Student: A tryptophan sits in a loop just ahead of the Cys-Pro-Pro-Cys motif of this target, a thiol-disulfide isomerase from Verrucomicrobiae, or possibly one domain of it. The target sequence is: MKTITKLIAVAAMTAGTAFAGEGWLTNIEKAQALAKKEGRMVLVDFTGSDWCPPCKALHSKIFLSKEFKAYAKEKLVLVEIDFPRRKQLSDEQKKYNQAQAKKYGLRGVPMVLVFDSKGKQVHKEVGFRGQSPKAYINNLKSLGKPGS

The starting design, a helical minibinder of 81 residues, is: GLEEELLELAKKNYSEEQVKVFILYLEFIREEYEEGEISEEMYEMELQSIKEALKGEKEVRNYFYKNQLEVLLEYVKKREQ

Backbone model:
Amino acid sequence: MKTITKLIAVAAMTAGTAFAGEGWLTNIEKAQALAKKEGRMVLVDFTGSDWCPPCKALHSKIFLSKEFKAYAKEKLVLVEIDFPRRKQLSDEQKKYNQAQAKKYGLRGVPMVLVFDSKGKQVHKEVGFRGQSPKAYINNLKSLGKPGS
Amino acid sequence: GLEEELLELAKKNYSEEQVKVFILYLEFIREEYEEGEISEEMYEMELQSIKEALKGEKEVRNYFYKNQLEVLLEYVKKREQ
Repeated sequence: MKTITKLIAVAAMTAGTAFAGEGWLTNIEKAQALAKKEGRMVLVDFTGSDWCPPCKALHSKIFLSKEFKAYAKEKLVLVEIDFPRRKQLSDEQKKYNQAQAKKYGLRGVPMVLVFDSKGKQVHKEVGFRGQSPKAYINNLKSLGKPGS
Repeated sequence: GLEEELLELAKKNYSEEQVKVFILYLEFIREEYEEGEISEEMYEMELQSIKEALKGEKEVRNYFYKNQLEVLLEYVKKREQ
């Protein structure tokens, strides 16, 4: 009973947890090179795509919103650094993600870092409080403006 | 510890019935850790992420309940029929 119930519950809880892979890179250095070339910022989402409740809420409310997608298309290069429970990553990607977690002092997910087009970190946020897409994007816009 | 802190947060933010479901969910995660299905690091990160969800706005807490806690309850109820 419990073992079968656990398998069904795990499958149900991970269902629909595919994150936006389209348009998201998995390498920060490549994203920064592209961002420098195009004059864009880099947004890095350290996440647990198939288990992390605030990560799923952030993805559903913000990253999938039309407002965020429109803003990101023009102004951001997006990077996902995932620590999944069930989803398979290559050994190379697992090693890379763990190295990035150490490099940037990851203590919990979601952690969102933003770098300007020159590679300077201009923002760090851990957790997701439930801000609206408009509020979230307005904050991002303020990071790209001197003296704002 | 952290599990006790999570229970206190849940009690402040959820109904008594929802708290019962939350306790079942914590037990589920702990059992997976104890059975070796997830590492100690993953277990600690998962508990910390639950803490962040419970500290979030009501919409984040409702999302967590509807999409993870209630799903577990529904499956348990079906198996008991």

How should I read the results of mutating the binder?

Tutor: Every structure and binding effect here is predicted, and none is measured. Each mutant is built on the running best and compared with it.

Student: What happens with Tyr63His and Gln68Asp, both in helix 4?

Tutor: The mutant underperforms in silico. The binder's Tyr63 lies against the target's Lys56, Ala57 and Ser60, and its Gln68 against the target's Pro53. With a smaller ring and a shorter, charged side chain there, the binder has no reliable placement. Either mutation could be responsible.

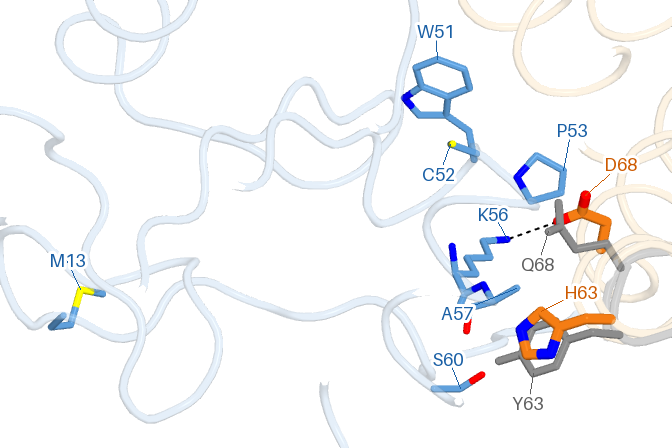
Tyr63His and Gln68Asp near the target's Pro53, Lys56, Ala57 and Ser60, with old side chains gray, new ones orange and target residues blue. Here and below, any dashes link polar atoms that lie close in one sampled model; the text follows the consensus of the predictions, so the two can differ.

Student: And Glu52Leu, in helix 3?

Tutor: It is predicted to be helpful and joins the running best. The glutamate only grazes the target's Pro54 and Gly127, whereas leucine settles against the target's Val126 and Gly127. The binder's Ser49 also gains a hydrogen bond to the backbone of the target's Val109. This uncharged patch probably suits a hydrocarbon better than a carboxylate.

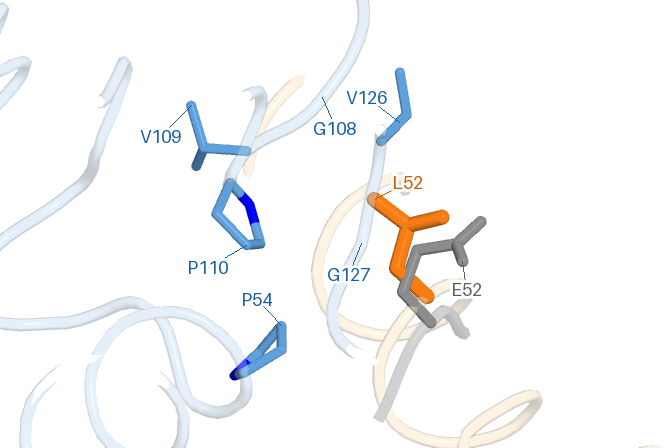
Glu52Leu beside the target's Pro54, Val109, Val126 and Gly127.

Student: What about Glu31Asp, Ala53Arg and Glu59Arg together?

Tutor: They underperform badly in silico, leaving the complex uncertain. The binder's Glu31, in helix 2, hardly meets the target. Arginine might crowd the target's Pro54, where the binder's Ala53 rests, and Glu59Arg puts a positive charge in place of a salt bridge partner for the target's Lys61. The effects cannot be separated.

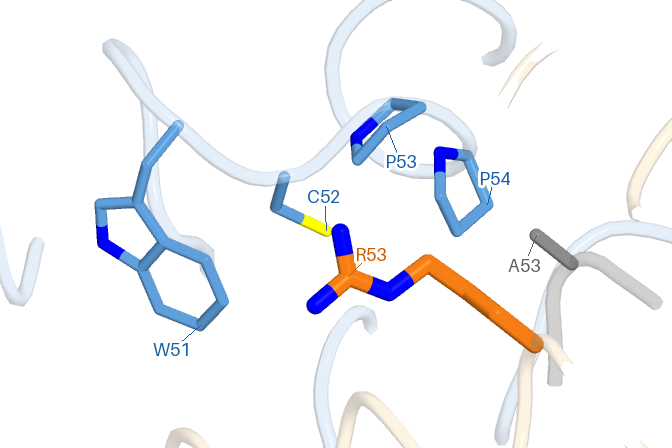
Ala53Arg near the target's Trp51, Pro53 and Pro54.

Student: How do Glu46Ile and Tyr63Asp fare?

Tutor: The pair is predicted to be harmful. In helix 3, the binder's Glu46 lies against that loop tryptophan, the target's Trp51, and forms a salt bridge with the target's Arg85. Isoleucine keeps only the tryptophan contact. The binder's Asp63 finds no lasting partner, and the binder shifts.

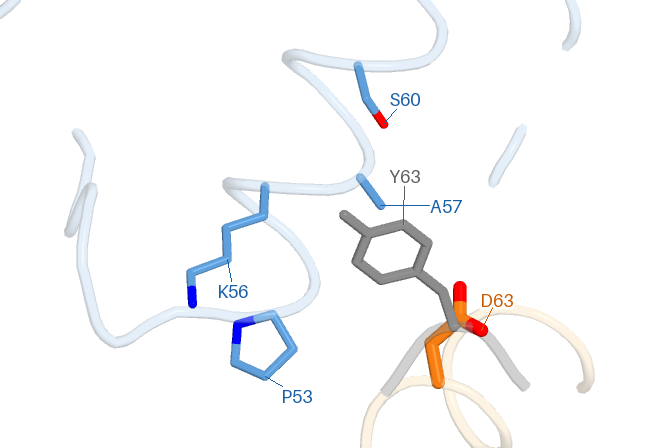
Tyr63Asp with the target's Pro53, Lys56, Ala57 and Ser60.

Student: And Glu46Gln with Tyr63Leu?

Tutor: This mutant underperforms in silico too. Glutamine stays on the target's Trp51 but offers Arg85 a hydrogen bond without the charge. Leucine merely brushes the target's Ala57, and the binder again moves. Lost charge, lost ring surface or both may explain it.

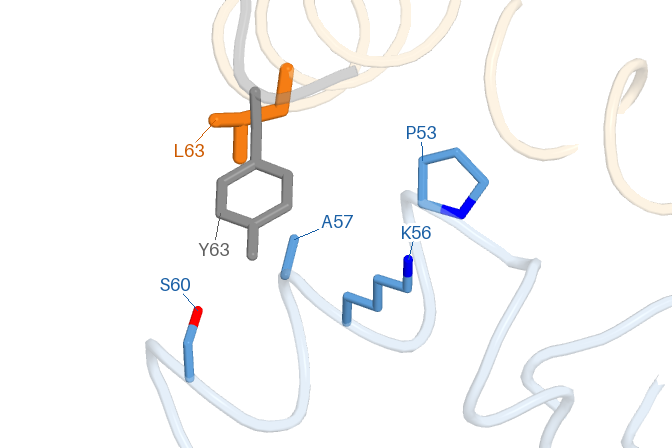
Tyr63Leu with the target's Pro53, Lys56, Ala57 and Ser60.

Student: What does Tyr25Arg do, in helix 2?

Tutor: It is predicted to be very harmful. Tyrosine rests on the target's Met13, while arginine ends up near the target's Arg85, where like charges may repel. The binder shifts, and its Glu57 loses a backbone hydrogen bond to the target's Arg129. A new salt bridge from the binder's Glu44 to the target's Arg107 does not appear to compensate.

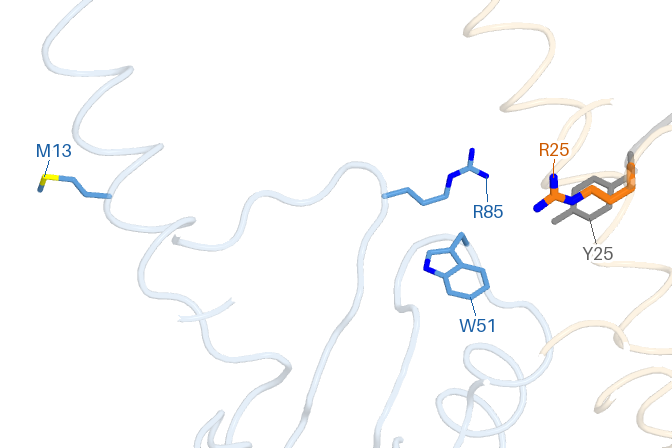
Tyr25Arg with the target's Met13, Trp51 and Arg85.

Student: And Phe64Glu, in helix 4?

Tutor: In silico, it underperforms by a wide margin. Phenylalanine covers the target's Pro53, and with glutamate no dependable arrangement emerges. A carboxylate is probably a poor neighbour for proline's nonpolar ring.

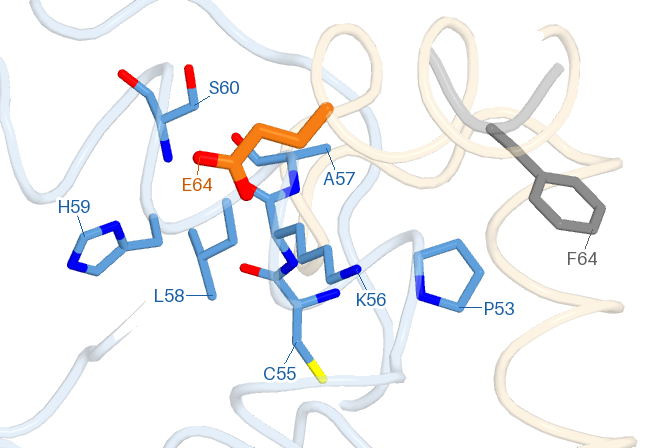
Phe64Glu, laid onto the earlier design's pose, near the target's Pro53, Lys56 and Ala57.

Student: What if Tyr25Arg comes with Glu31Asp and Gln48Arg?

Tutor: The combination is predicted to be very harmful. The binder's Gln48, in helix 3, skims the target's Arg107 and Gly108, so arginine could bring like charges together. But the mutant's placement is unresolved, and Tyr25Arg does serious damage in silico even alone.

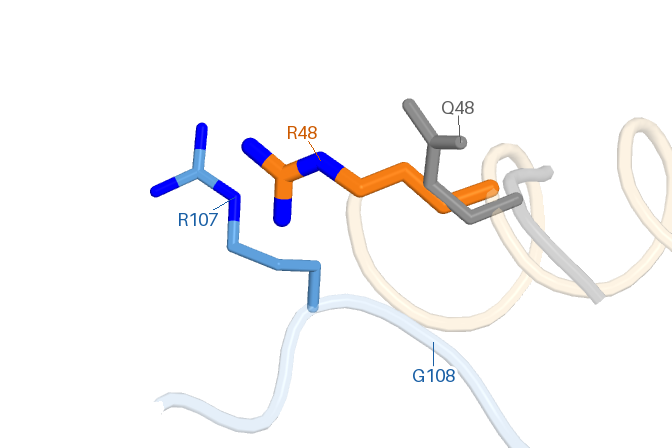
Gln48Arg beside the target's Arg107 and Gly108.

Student: How about Phe64Ser?

Tutor: It underperforms heavily in silico, with no trustworthy fit. Serine is neutral, so charge cannot be the whole story at this position. It may be too short to cover the target's Pro53 as phenylalanine does.

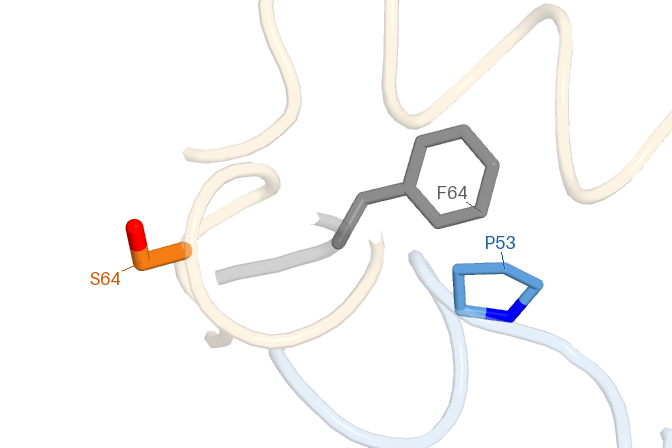
Phe64Ser, laid onto the earlier design's pose, beside the target's Pro53.

Student: What comes of Glu57Gln, in the loop before helix 4, with Val76Ser in that helix?

Tutor: Together they are predicted to be harmful. Glutamine keeps the backbone hydrogen bond to the target's Arg129 and also touches its Gly130. The binder's residue 76 stays clear of the target either way. The binder's Gln68 does lose contact with the target's Trp51 and Pro53, but the contacts give no clear explanation.

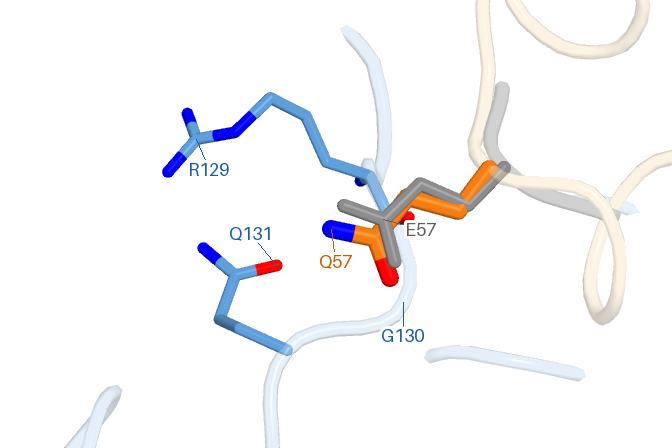
Glu57Gln beside the target's Arg129, Gly130 and Gln131.

Student: And Glu46Ile, Leu52Ser and Glu59Asp?

Tutor: That mutant underperforms severely in silico, and its position on the target is uncertain. It removes the charge facing the target's Arg85, the leucine against its Val126 and some reach toward its Lys61. Any of these could matter.

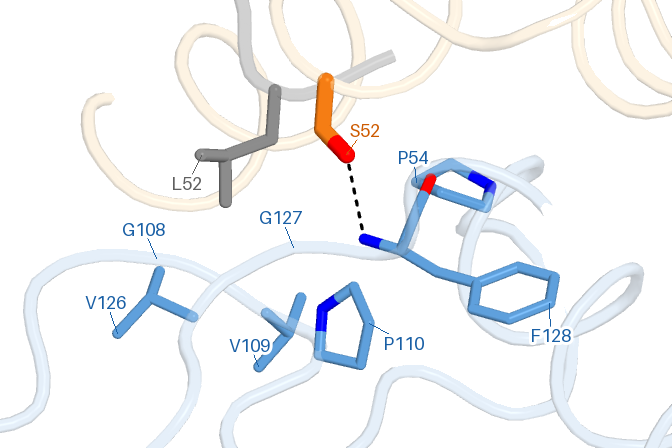
Leu52Ser with the target's Val109, Val126 and Gly127.

Student: What about Glu57Asn, Tyr63Phe and Phe64Gln?

Tutor: The trio outperforms the running best in silico, and all three mutations carry forward. Asparagine keeps the backbone pairing with the target's Arg129 and adds hydrogen bonds to the backbone of Arg129 and Gly130, which its short amide may suit. As the binder shifts, its Phe63 lies on the target's Pro53, Lys56 and Ala57, and its Gln64 still touches Pro53. So position 64 can do without a ring here, perhaps because glutamine is neutral and fairly long, and the binder's Phe63 now shares the proline. No single mutation can take the credit.

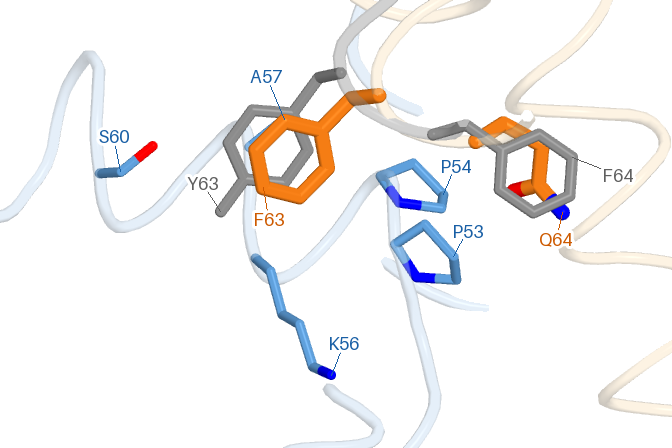
Tyr63Phe and Phe64Gln with the target's Pro53, Lys56 and Ala57.

Student: And Ile38Leu, in the loop after helix 2?

Tutor: It is predicted to be harmless but brings no gain, so isoleucine stays. Leucine lies more fully against the target's Arg85, which isoleucine only grazes, yet the exact shape of this hydrocarbon seems to matter little.

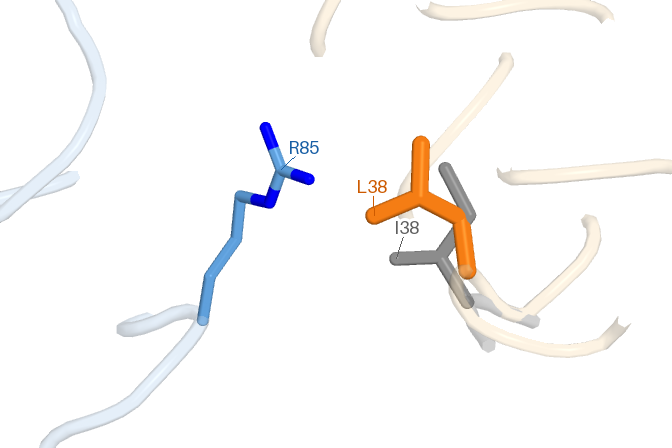
Ile38Leu beside the target's Arg85.

Student: How do Asn67Asp and Lys78Arg do, in helix 4?

Tutor: They are predicted to be helpful, and both enter the running best. Aspartate keeps asparagine's contact with the target's Pro53 and adds a salt bridge to its Lys56. The binder's Lys78 has no lasting partner, and arginine there approaches a like charge, the target's Arg86. The salt bridge is the likelier benefit, though neither mutation appears alone.

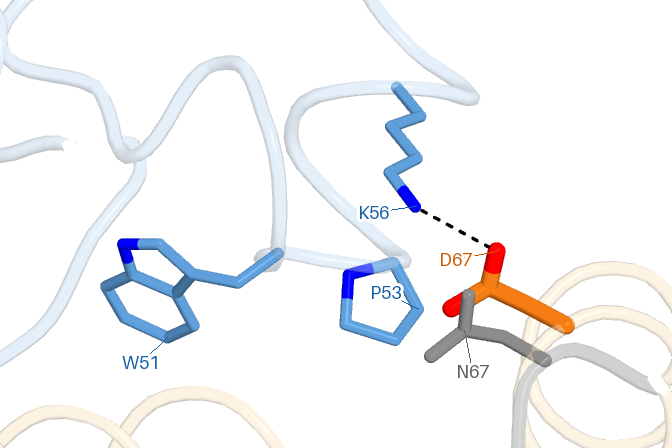
Asn67Asp with the target's Trp51, Pro53 and Lys56.

Student: What does Glu46His do?

Tutor: It underperforms sharply in silico, with no settled placement. As a lone mutation, it shows that the predictions depend on this position. Glutamate probably fits because its stem lies on the target's Trp51 while its charge meets Arg85, a pairing histidine cannot supply.

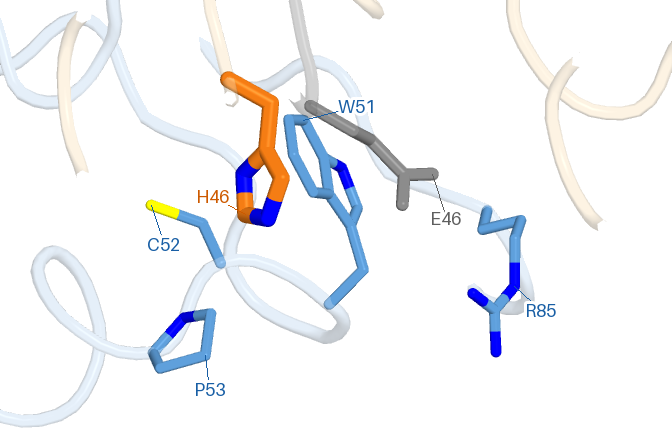
Glu46His with the target's Trp51, Pro53 and Arg85.

Student: And Tyr25Leu with Glu46Leu?

Tutor: The pair is predicted to be very harmful, and the complex is again uncertain. By now the binder's Tyr25 only brushes the target's Trp51. Leucine at 46 cannot form the salt bridge to the target's Arg85, which fits the other replacements there, though losing the tyrosine may contribute.

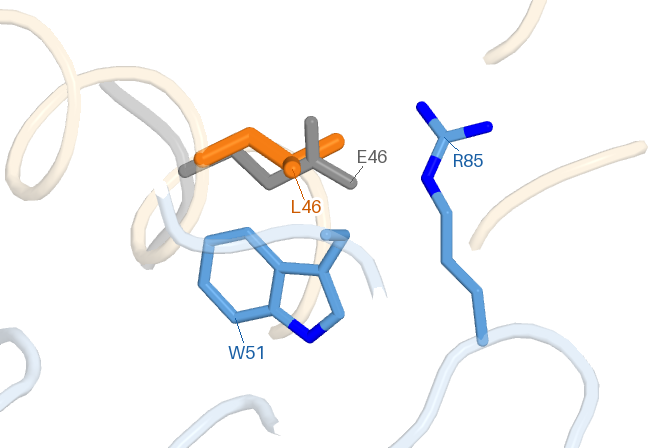
Glu46Leu, laid onto the earlier design's pose, with the target's Trp51 and Arg85.

Student: What about Phe63Gln?

Tutor: The mutant underperforms in silico. Glutamine still reaches the target's Pro53 but gives up its Lys56 and Ala57. A broad six-membered ring seems to cover this helix best, consistent with the earlier histidine, aspartate and leucine mutants.

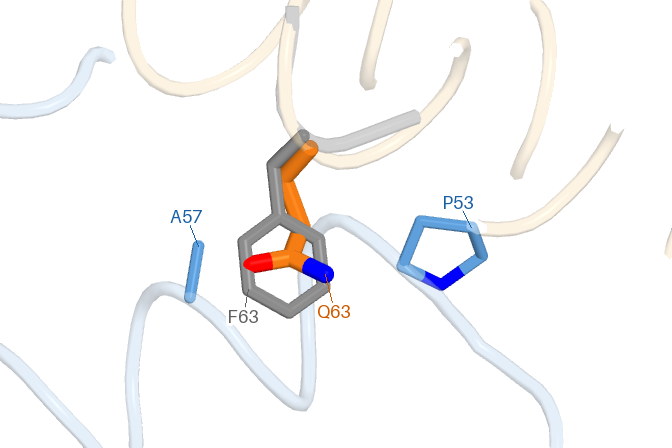
Phe63Gln near the target's Pro53 and Ala57, with the old binder laid onto the new pose.

Student: And Ala53Gly, in helix 3?

Tutor: It outperforms the running best in silico and is kept. Without the methyl group, the binder's residue 53 scarcely touches the target's Pro54, while its Leu52 gains contact with the target's Val109. Glycine usually destabilizes a helix, but here it may allow a closer fit.

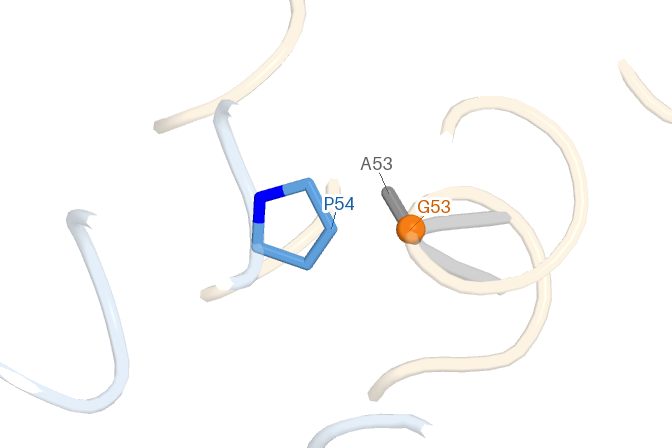
Ala53Gly beside the target's Pro54, with the old binder laid onto the new pose.

Student: Which design is best overall?

Tutor: The one carrying Glu52Leu, Ala53Gly, Glu57Asn, Tyr63Phe, Phe64Gln, Asn67Asp and Lys78Arg. It far outperforms the start in silico, and its interface is predicted with confidence. Its sequence is: GLEEELLELAKKNYSEEQVKVFILYLEFIREEYEEGEISEEMYEMELQSIKLGLKGNKEVRNFQYKDQLEVLLEYVKRREQ

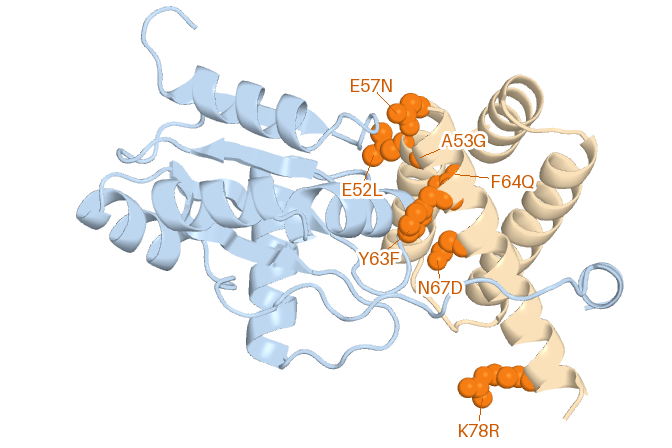
The whole final complex, with the target pale blue, the binder pale orange and side chains that differ from the start as orange spheres.

Student: So what does this target want from a binder?

Tutor: The predictions favor nonpolar cover with well-placed acids. The binder's Met42, Met45 and Glu46 lie against the target's Trp51, with Glu46 also pairing with its Arg85. Leucine at binder position 52 suits the target's Val109, Val126 and Gly127, with tiny glycine at 53. Binder position 63 prefers a six-membered ring over the target's Pro53, Lys56 and Ala57.

The favored design also has the binder's Ser49 and Asn57 hydrogen bonding to the target's backbone, and its Glu32, Glu59 and Asp67 facing the target's Arg85, Lys61 and Lys56 respectively. The predictions argue against replacing the binder's Glu46, putting arginine at its position 25, or putting glutamate or serine at its position 64, where phenylalanine or, alongside other mutations, glutamine serves.